The target is a DUF3108 domain-containing protein from Steroidobacteraceae.

Target sequence: MHADLHTAARRACAGLGQPSGIQSSARAEDPFRLDLTASDMHWMGKILGRGLLAALLIAPWPALANHTWDFRVFLDEKEIGTHRFDLIDRNGERELISDARMKVKLLFVTAYTYDHRDVEHWQGDCLSKLSSTTDDNGEKHRVDVQRREGATIVQTLEGTQRLGECVLTFAYWNPAMLQQTQLLNSQDGEHVKVKITDAGADSIVVRGVKTPARRYELRSEKLSIDLWYSEQQEWLALESKAERGQKLIYKLK

Starting minibinder: SEEERRELLEAFKADFALMLRLGVSKEVYREMIREGAKRLSPEEFEEKMRMVREAMREVEEERR

Predicted starting complex, target first:
């Protein structure tokens, strides 16, 4: 089998490899998930000889929470593109937009191009809807996902699959992903067996600043991915290692 | 300028070293050149290819 730039770059850039077999699985409970509906209560004093103020407790309404990860993407030392993630939280329903654009130019020749756009909707920690398009150096993919009647329906150009009630993508932005043994590849619609292990405390440079982190290793038949999260469980960085030892490296702008 | 030429040569050397690590053969690269060079004049193409050959030679010498 001839290894060439297109094959190696595709595997490194996708970070997802090509698994065999699609399996439904039960969802692992995430002990790190917290109910964030706690309300703030302010008692402004105690009433002496007066009726207690009938407290209409004004909990702050959940604010719309927006989060952006804007990565520069490197193949070894060479910057090859960008990958941006926008997360919009609307009262516990989350929309995630992922946009990746990569071009590998070697010795004045464009050797590989990659464009990927993915829009995901989440109810709690379960995917409810997904639409993606990918142009992997001319190879095109489209994935559409909807949750219907207690199942996750994945539709691609190759056909339709029915998965379990709660499915997660390779959602590096969502720590609930770290508890999963199978993940949906938004690029091609494959449901991939993974093993994710906590590799312990680490320290990495983020925007020029040495930052405490916790490292996780995500492994599958074809994937070798390392992930770093802050002490506040915010995603900081990703590295993917290809078969020949090349590294795909995500660095926050 | 000579500085600009030197900087480009070092970039091509880094590119060739990366190409070798990726396992891209010189034959595969020559096929990519045929498509990627379509918009270059013959003069521009020859200038680029002189730099490529120089970069390849220097990297191969350094790997000894």

All structures and binding changes described here are a computational model's predictions, and none has been observed experimentally.

The F12→Q, L22→F, K48→L variant shows far poorer predicted binding than the starting design, our first baseline. In that baseline, binder F12 in helix 1 lies against target L107 and F108, binder L22 meets target L5 and Q246, and binder K48 in helix 3 rests on target F108. The variant has no reliable placement, so its contacts cannot be read. A polar glutamine may suit the hydrophobic target loop poorly, or phenylalanine may crowd position 22, but the three effects cannot be separated. None is kept.

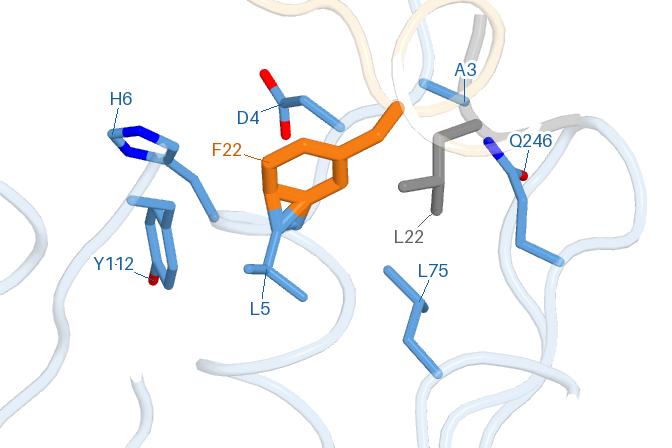
Binder L22→F, with the old side chain gray, the new one orange, and target A3, D4, L5, H6, L75, Y112 and Q246 blue. Each close-up shows one of several predicted models, with close polar atoms joined by dashes; the text goes by what most predictions agree on, which may be fewer bonds.

The short version for D15→S: much worse binding is expected. Binder D15, in helix 1, forms a salt bridge with target K78, hydrogen-bonds to the backbone of target L107, and sits against L106 and L107. Serine is shorter and uncharged, so it probably cannot tie the lysine and the loop backbone together. The model finds no convincing way to dock this variant, and aspartate stays.

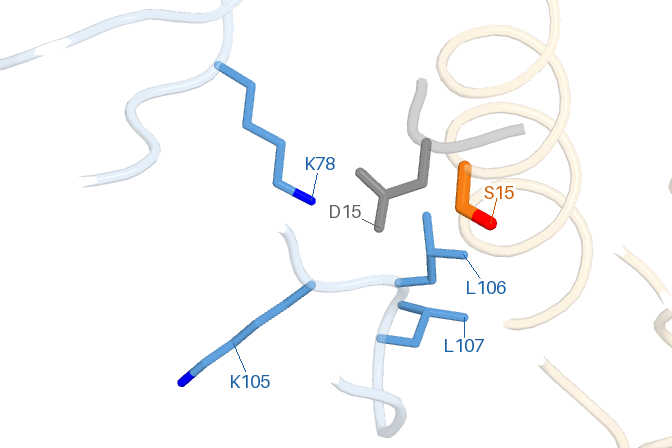
Binder D15→S beside target K78, K105, L106 and L107.

The variant combining D15→T, I33→V and L40→K is classed by the prediction as strongly affinity-reducing. It removes the same carboxylate and puts a charge on the binder's loop where L40 covers target F108. Binder I33, in helix 2, has no consistent contact at this stage. The bound arrangement becomes uncertain. Losing the aspartate could be explanation enough, though the other edits may contribute, and all three are dropped.

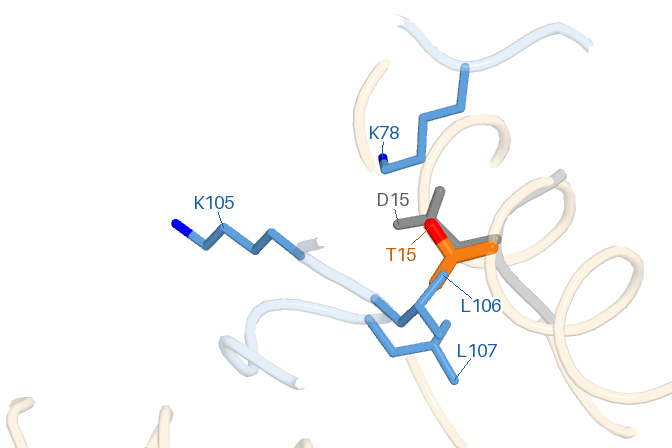
Binder D15→T, with the variant overlaid on the earlier pose, near target K78, K105, L106 and L107.

In the M32→R variant, the modelled association with the target is far weaker than in the baseline. Binder M32, in helix 2, leans on target V109. Arginine brings a charged group toward that nonpolar side chain, plausibly at a cost in lost hydration, although there is no trustworthy complex in which to check this. The baseline stands.

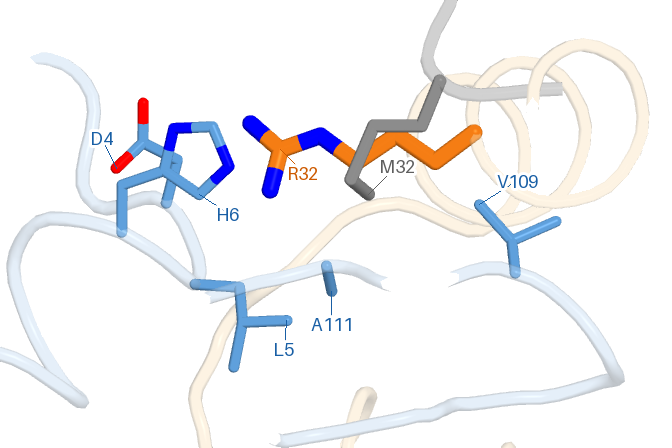
Binder M32→R, with the variant overlaid on the earlier pose, near target D4, L5, H6, V109 and A111.

R21→H is predicted to impair binding. Binder R21, in helix 1, makes salt bridges with target D76 and E77. Histidine hydrogen-bonds to D76 and engages target R244, G245 and Q246, but makes neither salt bridge. The binder shifts, bringing its E35 against target V109 while losing the packing of D15 on target L107 and of F45 on target F108. The new contacts apparently do not repay the loss of a full positive charge beside two acids, so arginine is retained.

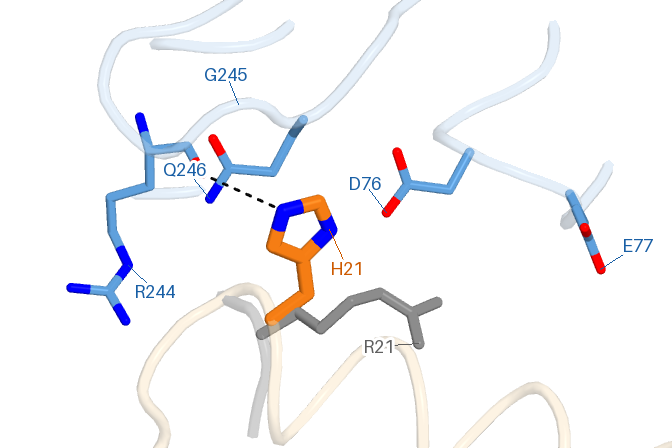
Binder R21→H with target D76, E77, R244, G245 and Q246.

The M32→I variant shows better computed binding. Where methionine touches only target V109, isoleucine reaches L5, L106, L107 and V109. Binder E35 also settles on target V109, and binder R39 gains a hydrogen bond to the backbone of target F108. In exchange, binder L18 leaves target K78, binder F45 leaves target F108, and binder R21 loses its backbone hydrogen bond to target Q246. Taken with the arginine result, this suggests that a compact, branched hydrophobe fits this nonpolar patch best. I32 enters the baseline.

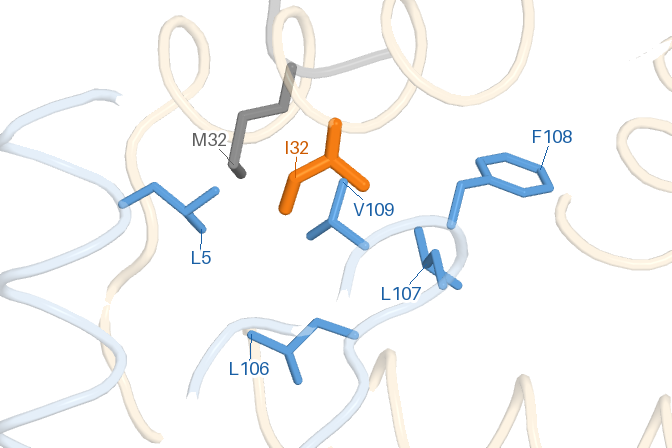
Binder M32→I, with the old binder overlaid on the new pose, near target L5, L106, L107, F108 and V109.

For A14→I, the prediction in brief is better binding. Binder A14, in helix 1, only grazes target K78, whereas isoleucine lies against both E77 and K78. Binder L18 regains its contact with K78, while binder R21 loses its packing against target D76. Charged residues have aliphatic stems, and the larger side chain probably benefits from covering them. I14 is carried forward with I32.

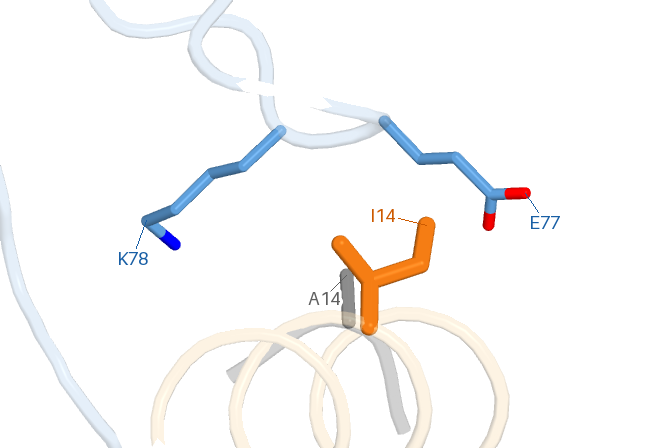
Binder A14→I beside target E77 and K78.

The model classes F12→Y as roughly affinity-neutral. Either ring rests against target L107, and the added hydroxyl finds no partner on the target. The ring seems to do the work in both cases, and the baseline keeps phenylalanine.

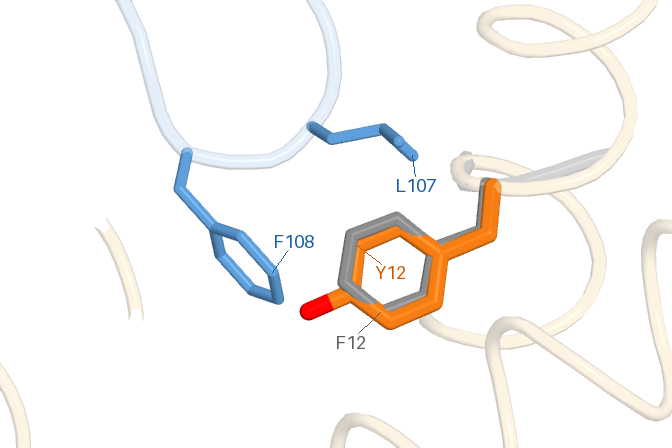
Binder F12→Y beside target L107 and F108.

With L22→Y, the predicted hold on the target is much weaker than the baseline's. Binder L22, late in helix 1, now contacts target A12 and Q246. Tyrosine keeps Q246 and hydrogen-bonds to target D76, but the binder moves. Its R21 gains a salt bridge with target E77 and loses packing against Q246, and its L18 comes away from target L75 and L106. The bulky ring may be levering the helix off hydrophobic contacts worth more than the polar gains. Leucine stays.

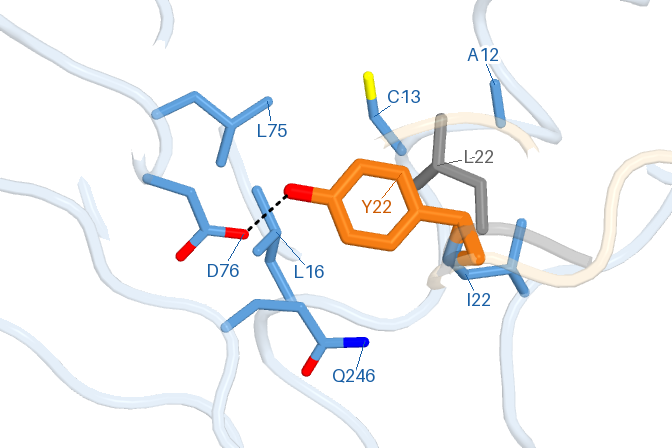
Binder L22→Y, with the old binder overlaid on the new pose, near target A12, C13, L16, I22, L75, D76 and Q246.

M19→A is expected to impair binding severely. Binder M19 reaches from helix 1 to target L106 and L107, while alanine makes no lasting contact. As the binder repositions, its I33 picks up target L107, but its I32, E35 and R21 lose packing against target L107, V109 and Q246, respectively. The long side chain probably fills a central hydrophobic space and helps seat its neighbours. The edit is discarded.

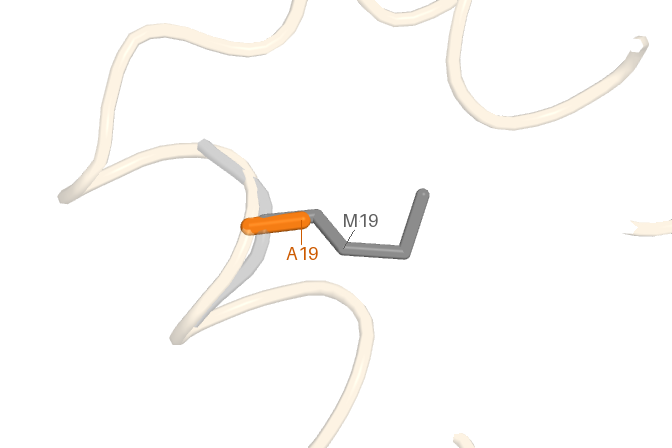
Binder M19→A, with the old binder overlaid on the new pose and no target residue near enough to draw.

The D15→M variant shows far poorer binding in the model. Methionine could in principle lie against target L106 and L107, but it cannot reproduce aspartate's salt bridge to target K78 and is a poor acceptor for the L107 backbone. No dependable complex emerges. With serine also failing, the polar interactions look like what matters here, and D15 remains.

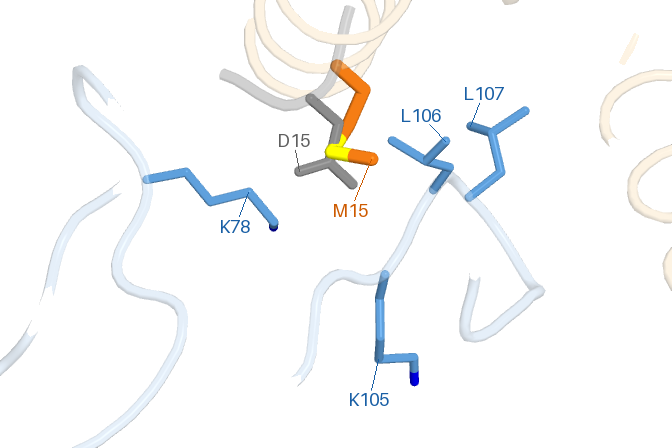
Binder D15→M beside target K78, K105, L106 and L107.

The short account of I14→M, D15→S and I33→N together is much worse predicted binding. In the baseline, binder I14 covers target E77 and K78, D15 links target K78 to the L107 backbone, and I33 now touches target F108. The variant cannot be placed with any certainty. D15→S was very damaging alone in the starting design, so this says little about the other two edits. The baseline is unchanged.

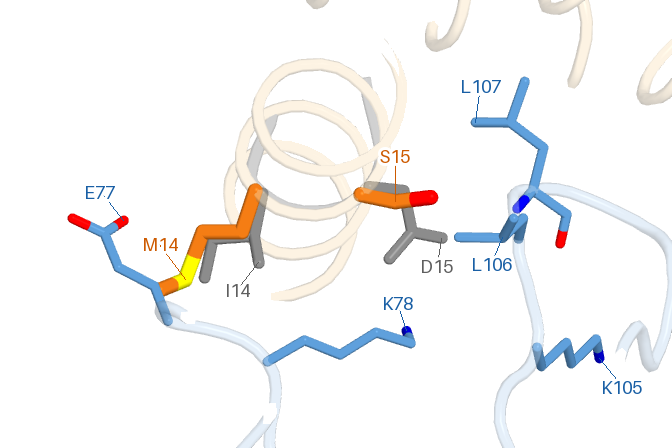
Binder D15→S and I14→M, with the variant overlaid on the earlier pose, near target E77, K78, K105, L106 and L107.

The F12→Y, F16→V, A17→R variant is computed to be affinity-enhancing. Binder Y12 keeps the ring contact with target L107, and position 16 has no regular target partner before or after. Binder R17, unlike alanine, reaches target E77, lying along it and forming a salt bridge. The pose adjusts, and binder R21 gains packing against target G245. Since F12→Y alone changes little, the new charge pair is the likeliest explanation, but no variant separates it from F16→V. All three edits join the baseline.

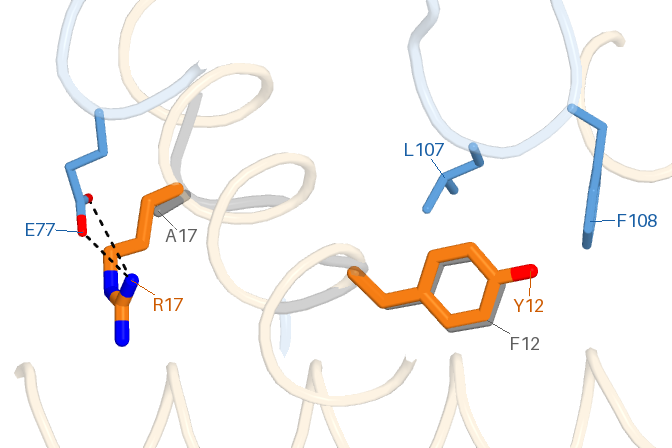
Binder F12→Y and A17→R, with the old binder overlaid on the new pose, near target E77, L107 and F108.

In the A11→D, K26→R, A37→R variant, modelled binding is about as strong as in the baseline. Binder position 11 is in helix 1, positions 26 and 37 are in helix 2, and none consistently touches the target with either side chain. The binder shifts and its L22 loses target Q246, with no evident net cost. These edits are not adopted.

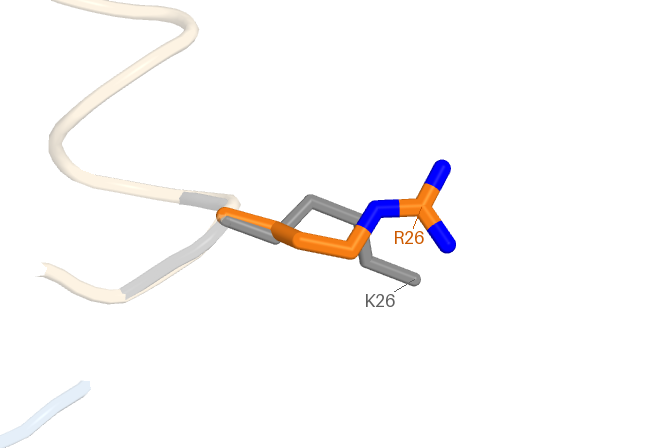
Binder K26→R, with the old binder overlaid on the new pose and no target residue within drawing range.

Combining A11→D, L20→F and K26→R makes little difference to predicted binding. Like the other two positions, binder position 20 in helix 1 has no persistent target contact before or after. The pose moves and binder V52, in helix 3, gains target F108, apparently without much benefit. The baseline is kept.

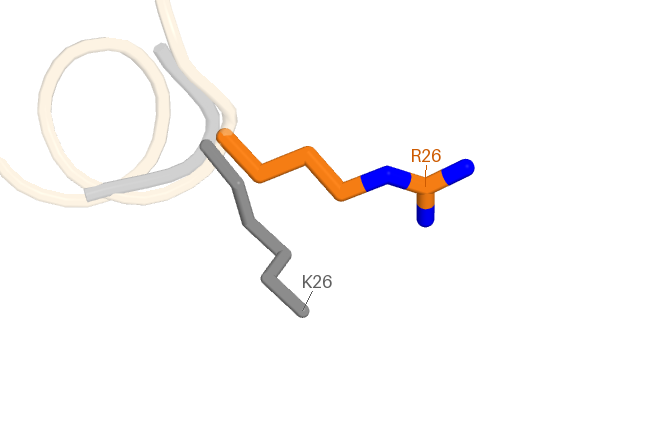
Binder K26→R in this variant, with the old binder overlaid on the new pose and no target residue close enough to show.

The best design overall carries F12→Y, A14→I, F16→V, A17→R and M32→I. It is predicted to bind far better than the start, with a confidently modelled interface.

Final sequence: SEEERRELLEAYKIDVRLMLRLGVSKEVYREIIREGAKRLSPEEFEEKMRMVREAMREVEEERR

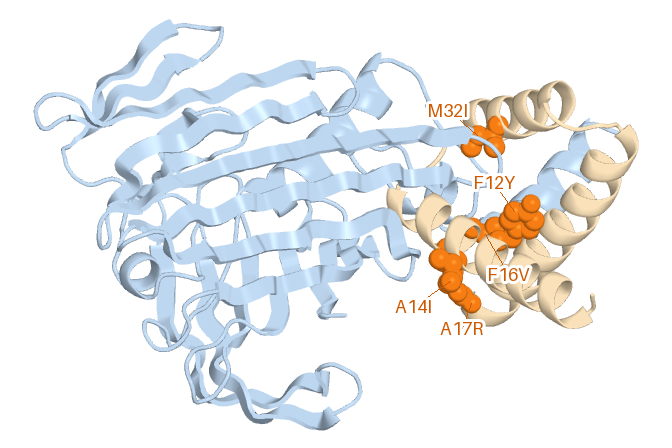
The final complex, with the target pale blue, the binder pale orange, and side chains that differ from the start as orange spheres.

The predictions favor a binder that surrounds the target's hydrophobic L106–V109 stretch while matching the charges of target D76, E77 and K78. Aspartate at binder position 15 joins these two regions, pairing with K78 and hydrogen-bonding to the L107 backbone. On the charged side, the preference is for arginine at binder 21 against target D76, probably arginine at 17 against target E77, and isoleucine at 14 across target E77 and K78.

On the hydrophobic side, the model favors a long nonpolar residue at binder 19, a branched one at 32, and leucine at 22, with either phenylalanine or tyrosine at 12. Binder L18, Y29, I33, L40, M49 and V52 add to the packing, and binder R39 holds the backbone of target F108, though none is tested alone. The predictions argue against replacing binder D15, trading R21 for histidine, shortening M19 to alanine, putting arginine at 32, or placing an aromatic ring at 22. The combined edits at binder 11, 20, 26 and 37, which make no steady contact, leave predicted binding about where it was.